Researcher: The site includes a phenylalanine on the target's tail, just short of the chain's end. The target is a BadM/Rrf2 family transcriptional regulator from Alphaproteobacteria, possibly just one domain, and the binder is a 73-residue minibinder.

Target: MLSQKARYALHAAIHLARAETRVPSAEIAQAEGIPPKFLEQLLAELKRRGIVESRRGPSGGYVLARPANEITFAQILRAVEGPLALAPCARAAAPKRCDDCEDMESCAIRPILVAVRQTSALLLEGMSLAEAAGGKKVSFG

Starting design: GHMTPIDLVEKVMDADERIAADLMRYQRKFRRRIKAGENKEEAREERDEILRELLRAFKRILQEAAREYNEAQ

Predicted complex (target, then binder):
């Protein structure tokens, strides 16, 4: 299940993709129903990860840092959630032993957990903000 | 039936969470069977079949979710 933070991040990013102009954070918060202070923290995280840019001042606001077709749902989720695998040992980067792990190399279920994660990642890597805004079809195959 | 891109992602993440939880729960069940003295090779063969079935079921869920999303577009 997506966290509230992840849902807010995706909504804010899609809003920016549709707007195609610089948008003040207060306007994003009002349009998407996001608490303003929470959105400011969220946008700061997205900026640190190169997903959005900001400009200061009275005409300031946020815009996507890259074209919408180059920003994927996977990138946004990793920025706000970190590794996307439920099982720590199945993470693509920096795998960690789970609480019940005796040995990752000999674990019978780890290869299946990795396959599950890789399958999910294909969808998330293939869904760009442009596709989400434009309604393009997806495939796992 | 209206399915947004965020709805699709949520379905995928939910399926991922469920299958991962099932796999970890079954790993505990397998360990208990070995500690209880069951034949290791027979238990392993049963485990391997169930793991394959779980992975196939997961892939079917994702394919159906993608199909439903595509039809709504």
């Amino acid at each position: 299940m997506l966290s509230q933070k992840a849902r807010y991040a995706l909504h804010a990013a899609i809003h920016l993709a549709r707007a195609e102009t610089r948008v003040p954070s207060a306007e994003i918060a009002q349009a998407e129903g996001i608490p303003p202070k929470f959105l400011e923290q969220l946008l700061a995280e997205l900026k640190r990860r190169g997903i959005v840019e900001s400009r200061r001042g009275p005409s300031g606001g946020y815009v996507l840092a890259r074209p919408a077709n180059e920003i994927t749902f996977a990138q946004i989720l990793r920025a706000v959630e970190g590794p996307l695998a439920l099982a720590p040992c199945a993470r693509a980067a920096a795998p960690k032993r789970c609480d019940d792990c005796e040995d990752m190399e000999s674990c019978a279920i780890r290869p299946i957990l990795v396959a599950v994660r890789q399958t999910s990642a294909l969808l998330l890597e293939g869904m760009s903000l442009a596709e989400a805004a434009g309604g393009k079809k997806v495939s796992f195959g | 039936g209206h399915m947004t891109p965020i709805d699709l992602v949520e379905k995928v993440m939910d399926a991922d969470e469920r299958i991962a939880a099932d796999l970890m729960r079954y790993q505990r069940k397998f360990r208990r069977r070995i500690k209880a003295g069951e034949n290791k090779e027979e238990a392993r063969e049963e485990r391997d079949e169930i793991l394959r079935e779980l992975l196939r079921a997961f892939k079917r869920i994702l394919q159906e979710a993608a199909r439903e999303y595509n039809e709504a577009q």

How do they meet?

Modeller: Every structure and outcome here is computed, not measured. The binder's first helix runs from around target F73 past S120 to D100. Its second helix runs from target I109 toward the tail and that phenylalanine, F140.

Researcher: The first round is V9->K. In the binder's first helix, V9 nestles against target L2, F73 and L124. What happens?

Modeller: Computed binding goes down sharply. Lysine keeps F73 and L124 and hydrogen-bonds to the target backbone, but loses L2. Placing a charge in this greasy pocket is probably costly.

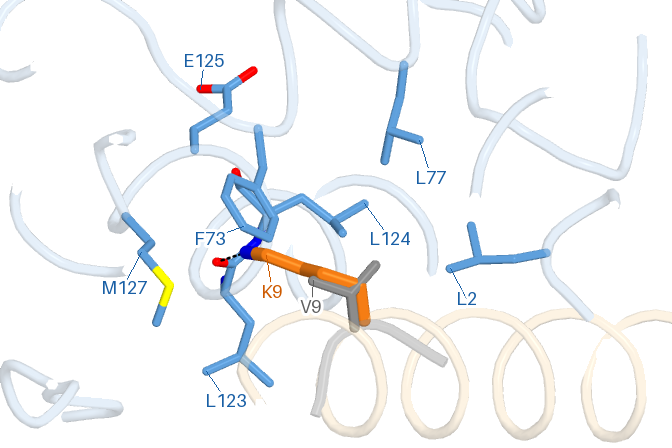
V9->K near target L2, F73 and L124, with the old side chain gray, the new one orange and target residues blue. Throughout, dashed lines are the polar contacts of just the one model drawn; only those that persist from model to model count as bonds in the text.

Researcher: And N70->L, late in the second helix? The asparagine touches target K137 and V138 and hydrogen-bonds to the V138 backbone.

Modeller: Computed binding holds level, so the start remains the working design. Leucine finds no lasting partner, which suggests those contacts are dispensable here.

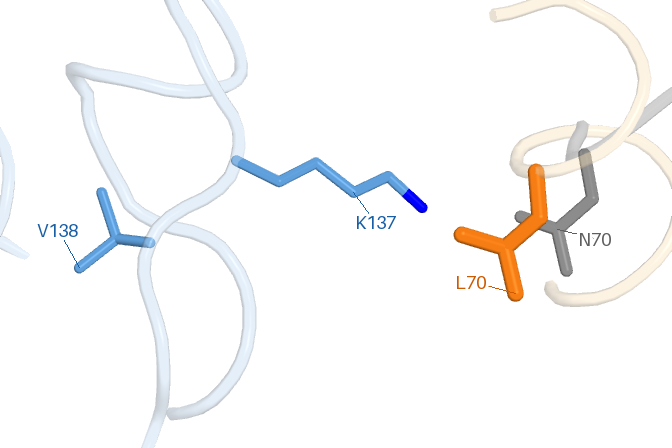
N70->L beside target K137 and V138.

Researcher: Next come P5->K, R47->E and Q73->Y together. P5 rests on target F73 and A132, R47 on A108, and Q73 on G135.

Modeller: This is expected to be a much weaker binder, and the model cannot place it reliably. Lysine may suit the nonpolar patch poorly, but no swap can be singled out.

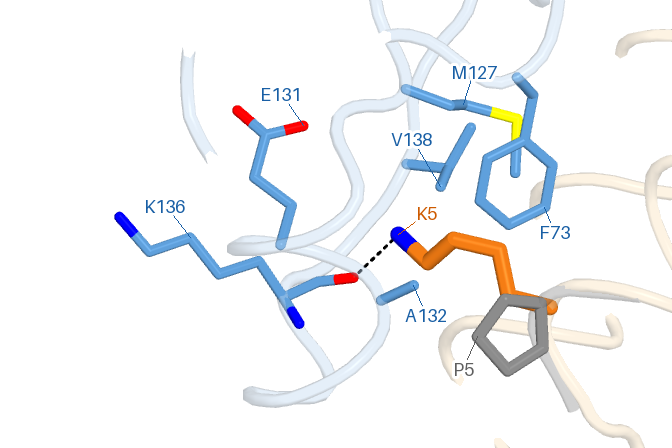
P5->K near target F73, M127 and A132.

Researcher: What about V12->Y with E17->V? V12 meets target S120 and L123, while E17 hydrogen-bonds to the target's M1 backbone.

Modeller: There is little change in computed binding, and neither is kept. Tyrosine retains L123 and valine reaches target L86, so new nonpolar contact may offset the lost hydrogen bond.

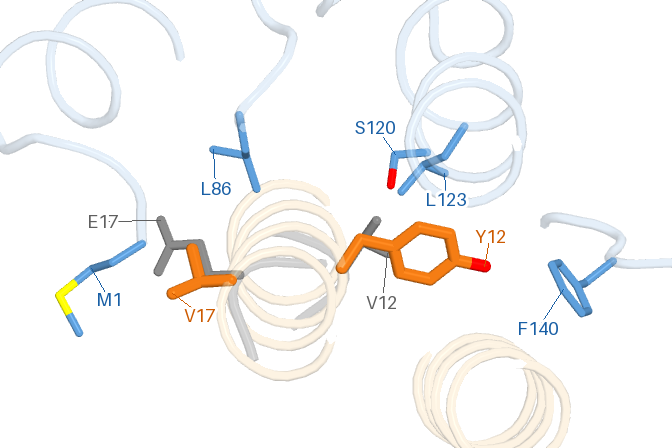
V12->Y and E17->V near target M1, L86, S120 and L123.

Researcher: Then E10->D with N70->E? E10 touches target L2 and forms a salt bridge with target R7, and N70 holds the tail at K137 and V138.

Modeller: Computed binding stays about the same, and the pair is dropped. The shorter aspartate keeps the bridge, adding contact with M1 and a hydrogen bond to the L2 backbone. Glutamate lets go of the tail, so a gain and a loss could be cancelling.

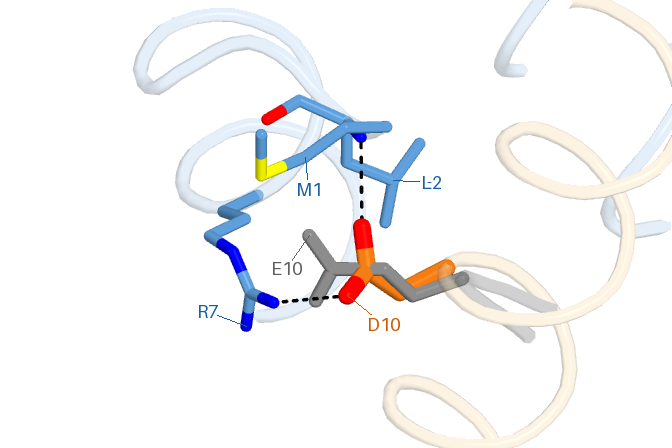
E10->D beside target M1, L2 and R7.

Researcher: Now D14->P, R28->Q and F58->M. D14 hydrogen-bonds to the target's M1 backbone, R28 pairs with target D100, and F58 covers V116 and T119.

Modeller: Computed binding falls steeply, with no trustworthy arrangement of the complex. Proline in mid-helix is a plausible culprit, though a salt bridge and an aromatic ring disappear too.

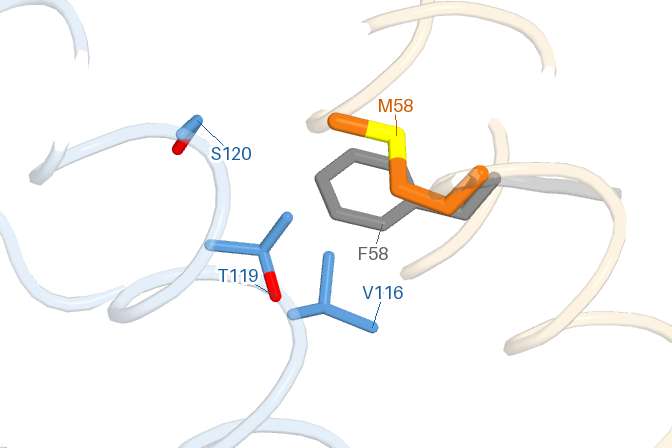
F58->M near target V116, T119 and S120.

Researcher: How does P5->M fare alone? That proline sits early in the first helix, against target F73 and A132.

Modeller: It is expected to be a stronger binder and becomes the working design. Methionine keeps both partners and adds target M127 and E131. Its long, flexible, nonpolar chain probably fills space that proline cannot reach.

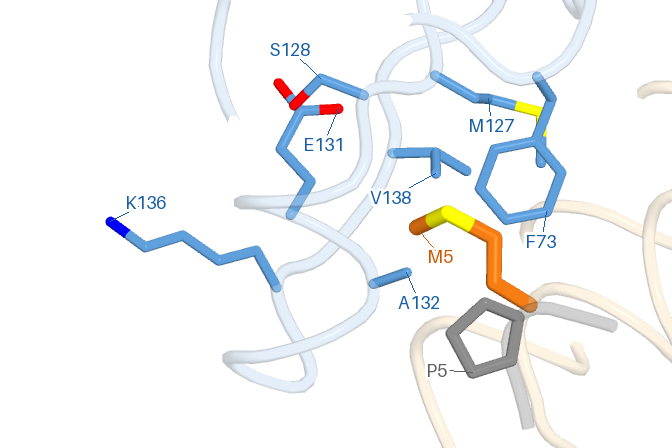
P5->M among target F73, M127, E131 and A132.

Researcher: And V9->I? The valine now contacts target L2, F73, L124 and M127.

Modeller: Computed binding hardly moves, so valine stays. Isoleucine trades L2 and M127 for target L10 and L123. The pocket seems to accept either branched hydrocarbon.

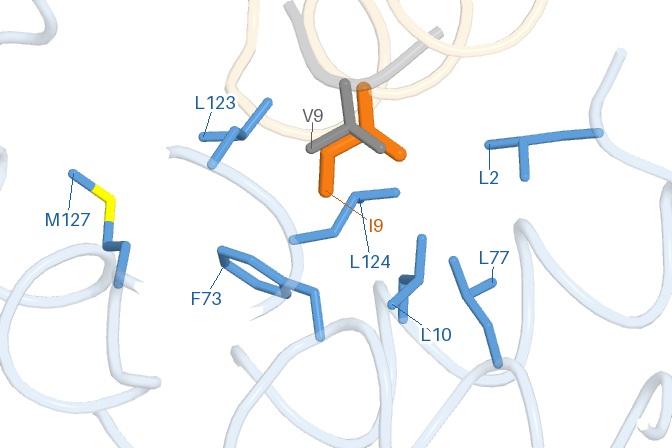
V9->I among target L2, L10, F73, L123, L124 and M127.

Researcher: What of D16->L, midway along the first helix? The aspartate touches target V116 and hydrogen-bonds to S120.

Modeller: Computed binding goes down a long way. Leucine contacts target L86, V116 and S120 without the hydrogen bond, and binder V12 loses target S120 and L123. The bulkier side chain may be pushing the helix out of position.

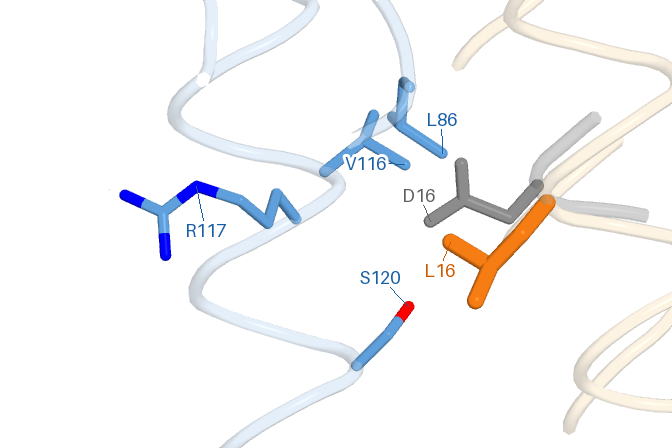
D16->L near target L86, V116 and S120.

Researcher: This round pairs E10->D with M13->L. E10 meets target L2 and R7, while M13 only grazes M1, L2, L86 and L124.

Modeller: Computed binding goes up, and both swaps join the working design. Aspartate again keeps the R7 bridge, touches M1 and bonds to the L2 backbone, while leucine settles against L2. They probably steady the target's N-terminus, though their shares cannot be separated.

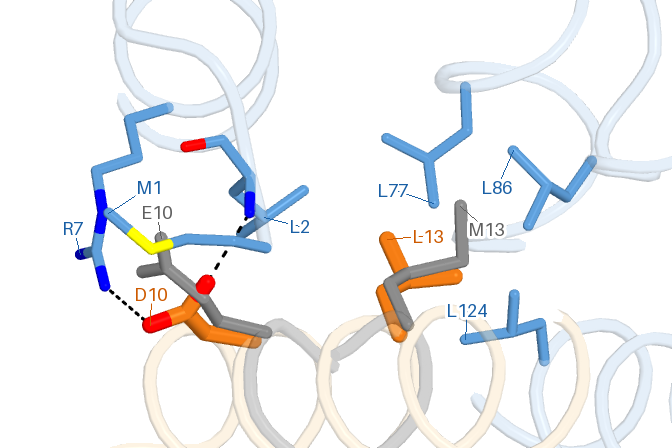
E10->D and M13->L near target M1, L2 and R7.

Researcher: Next, I34->R with N70->E. I34 has no regular target partner, and N70 still holds K137 and V138.

Modeller: The result is expected to be a weaker binder and is set aside. Arginine finds no partner, and glutamate merely brushes V138. Losing N70 was tolerated earlier, so the arginine may be disturbing the binder's own fold, but the contacts don't settle it.

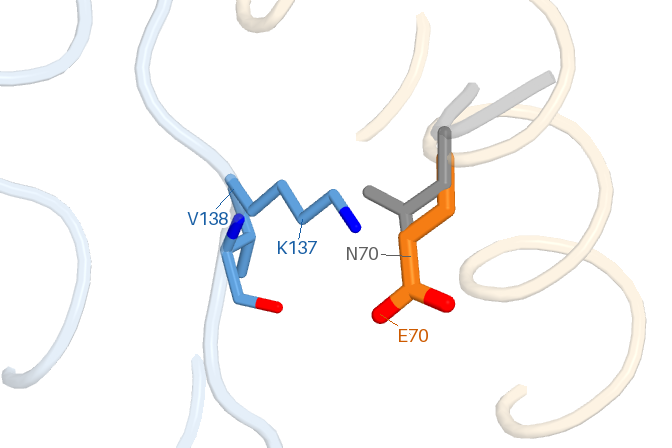
N70->E beside target K137 and V138.

Researcher: And D16->A, L55->V and F58->Y? D16 meets target V116 and S120, L55 touches I112, and F58 lies along the same target helix around V116.

Modeller: These give what is expected to be a stronger binder, and all enter the working design. Alanine touches target L86, valine keeps I112 and tyrosine keeps V116. No swap is isolated, but alanine also gives up the S120 hydrogen bond, which suggests leucine's trouble at position 16 is its size.

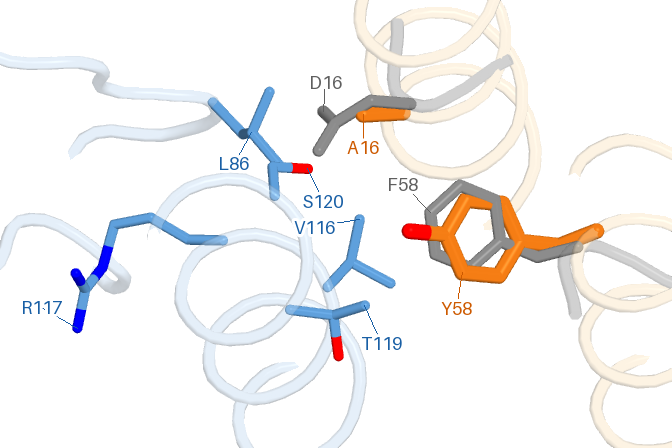
D16->A and F58->Y near target L86, V116 and S120.

Researcher: Then I6->L, A66->L and Y69->M? I6 contacts target L10, H11, I14 and F73, and A66 touches F140. Y69 lies against K137 and V138 and hydrogen-bonds to the K136 backbone.

Modeller: Computed binding goes down, so none is kept. Position 6 loses target I14, while 66 shifts to target L123 and 69 to M127. A looser hold on the tail is one possible cause.

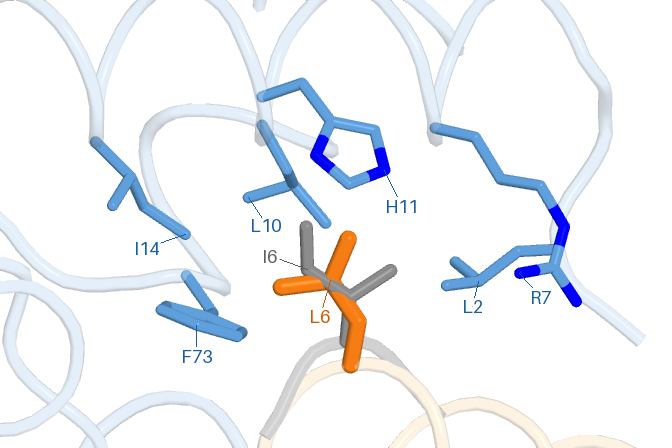
I6->L near target L10, H11, I14 and F73.

Researcher: What does R28->H do? The arginine, late in the first helix, makes a salt bridge with target D100.

Modeller: Computed binding is essentially unchanged, and arginine stays. Histidine hydrogen-bonds to D100, so a polar partner seems sufficient without a full charge.

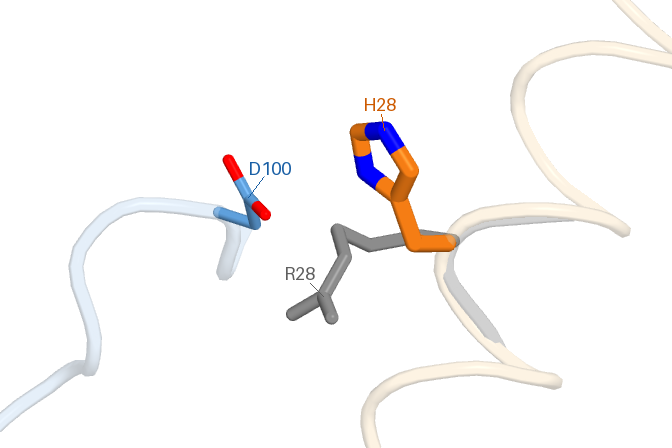
R28->H beside target D100.

Researcher: And A43->V, in the second helix, where alanine makes no lasting contact with the target?

Modeller: It leaves computed binding about where it is and isn't adopted. Valine doesn't engage the target either, as fits a position outside the interface.

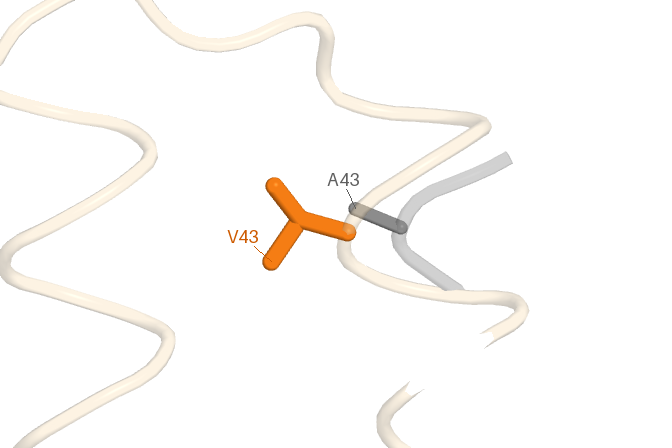
A43->V, with no target residue close enough to draw.

Researcher: Now Y58->I with A66->M. The tyrosine rests on target V116 and the alanine on F140.

Modeller: A far weaker binder is expected. Isoleucine keeps V116 and methionine touches V138 and F140, but binder L8 and V12 both lose target F140. Bulk at 66 may displace the tail, or the missing ring at 58 may matter.

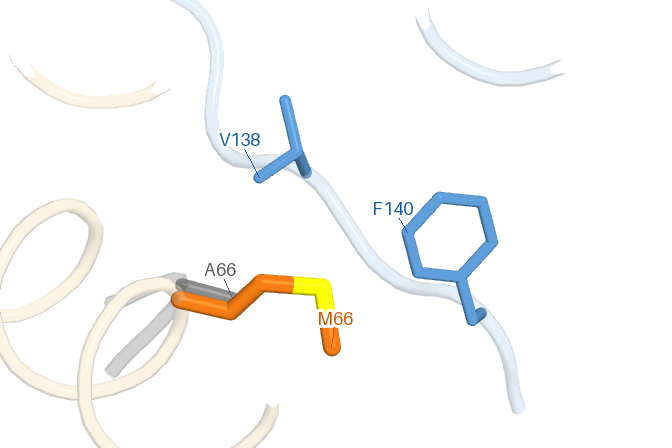
A66->M beside target V138 and F140.

Researcher: What about A20->W, Q63->S and N70->V? A20 skims target L86 and L113, Q63 skims G141, and N70 holds K137 and V138.

Modeller: Computed binding comes out much the same, and the working design stands. Tryptophan spreads over target L86, A87 and L113, while serine and valine have no stable partners. Position 20 apparently has room, though the combination brings no net benefit.

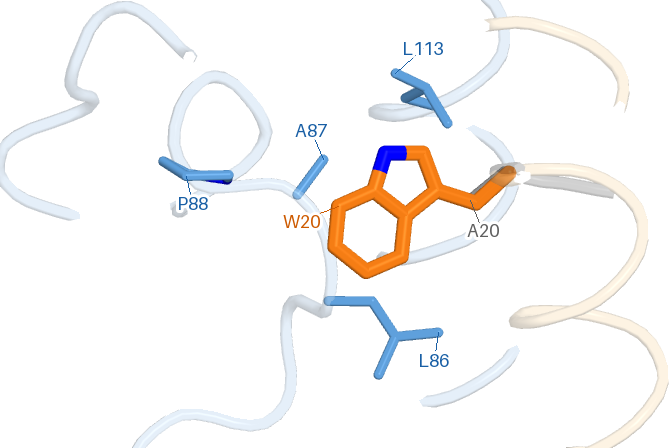
A20->W near target L86, A87 and L113.

Researcher: Next are V9->N and M24->W. V9 sits among target L2, F73, L124 and M127, and M24 touches I109.

Modeller: Computed binding drops heavily. Asparagine loses L2 and M127 while gaining L123, and tryptophan adds target C98. As with lysine, a polar group in the position 9 pocket is the likely problem, though tryptophan may contribute.

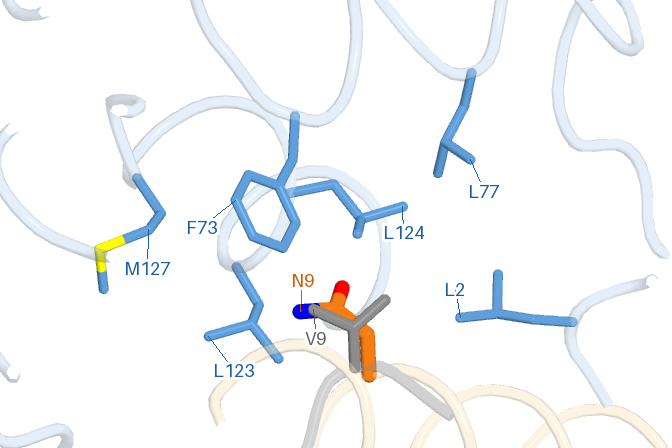
V9->N among target L2, F73, L123, L124 and M127.

Researcher: And L8->I, R31->E and L62->V? L8 contacts target M127, V138 and F140, R31 hydrogen-bonds to the D100 backbone, and L62 lightly touches T119, L123 and F140.

Modeller: This one is expected to be a weaker binder and is not carried forward. Isoleucine and glutamate lose steady contact, and valine only brushes T119. The tail probably loses support, and target D100 and E102 may repel the glutamate.

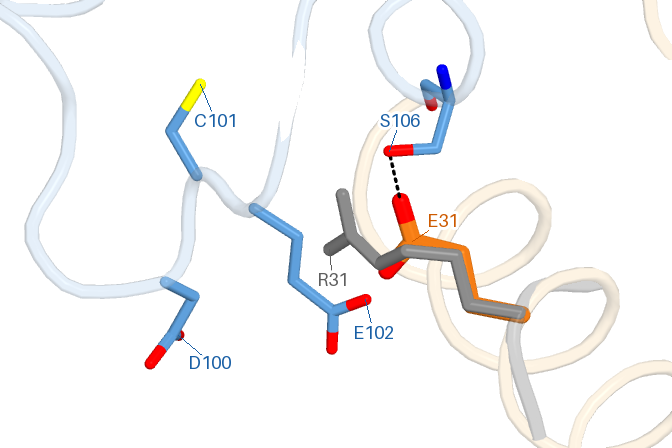
R31->E near target D100, C101 and E102.

Researcher: Which design comes out best overall?

Modeller: The one carrying P5->M, E10->D, M13->L, D16->A, L55->V and F58->Y. It is expected to be a much stronger binder than the start, and its interface is predicted with confidence.

Final design: GHMTMIDLVDKVLDAAERIAADLMRYQRKFRRRIKAGENKEEAREERDEILRELVRAYKRILQEAAREYNEAQ

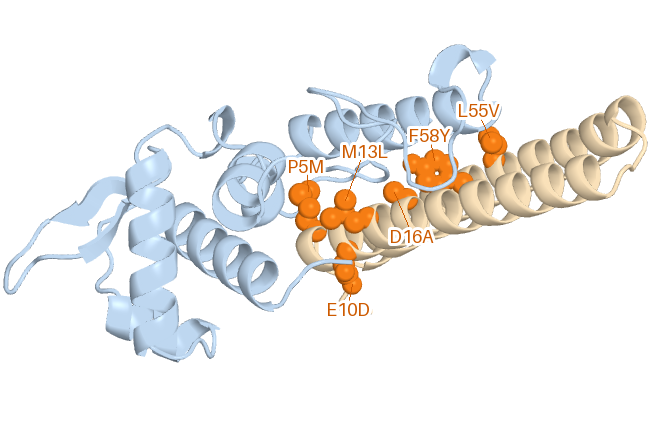
The whole final complex, with the target pale blue, the binder pale orange and side chains that differ from the start as orange spheres.

Researcher: So what does this target want from a binder?

Modeller: The predictions favor nonpolar side chains around target F73: methionine at binder position 5, isoleucine at 6, and valine or isoleucine at 9. They favor an acid at 10 facing target R7, with leucine at 13 against target L2, and a small residue at 16. Binder I19, L23, L51, V55 and an aromatic at 58 cover the target's hydrophobic stretch from I109 to V116. Binder L8, V12, A66 and Y69 hold the tail around target V138 and F140, and hydrogen-bond donors at 28 and 31 meet target D100. Positions 20, 43 and 70 look more forgiving.

The clearest things to avoid are lysine at 9 and leucine at 16. On evidence from combined swaps only, the predictions also disfavor asparagine at 9, lysine at 5, proline at 14, an acid at 31, loss of the ring at 58 and bulk at 66.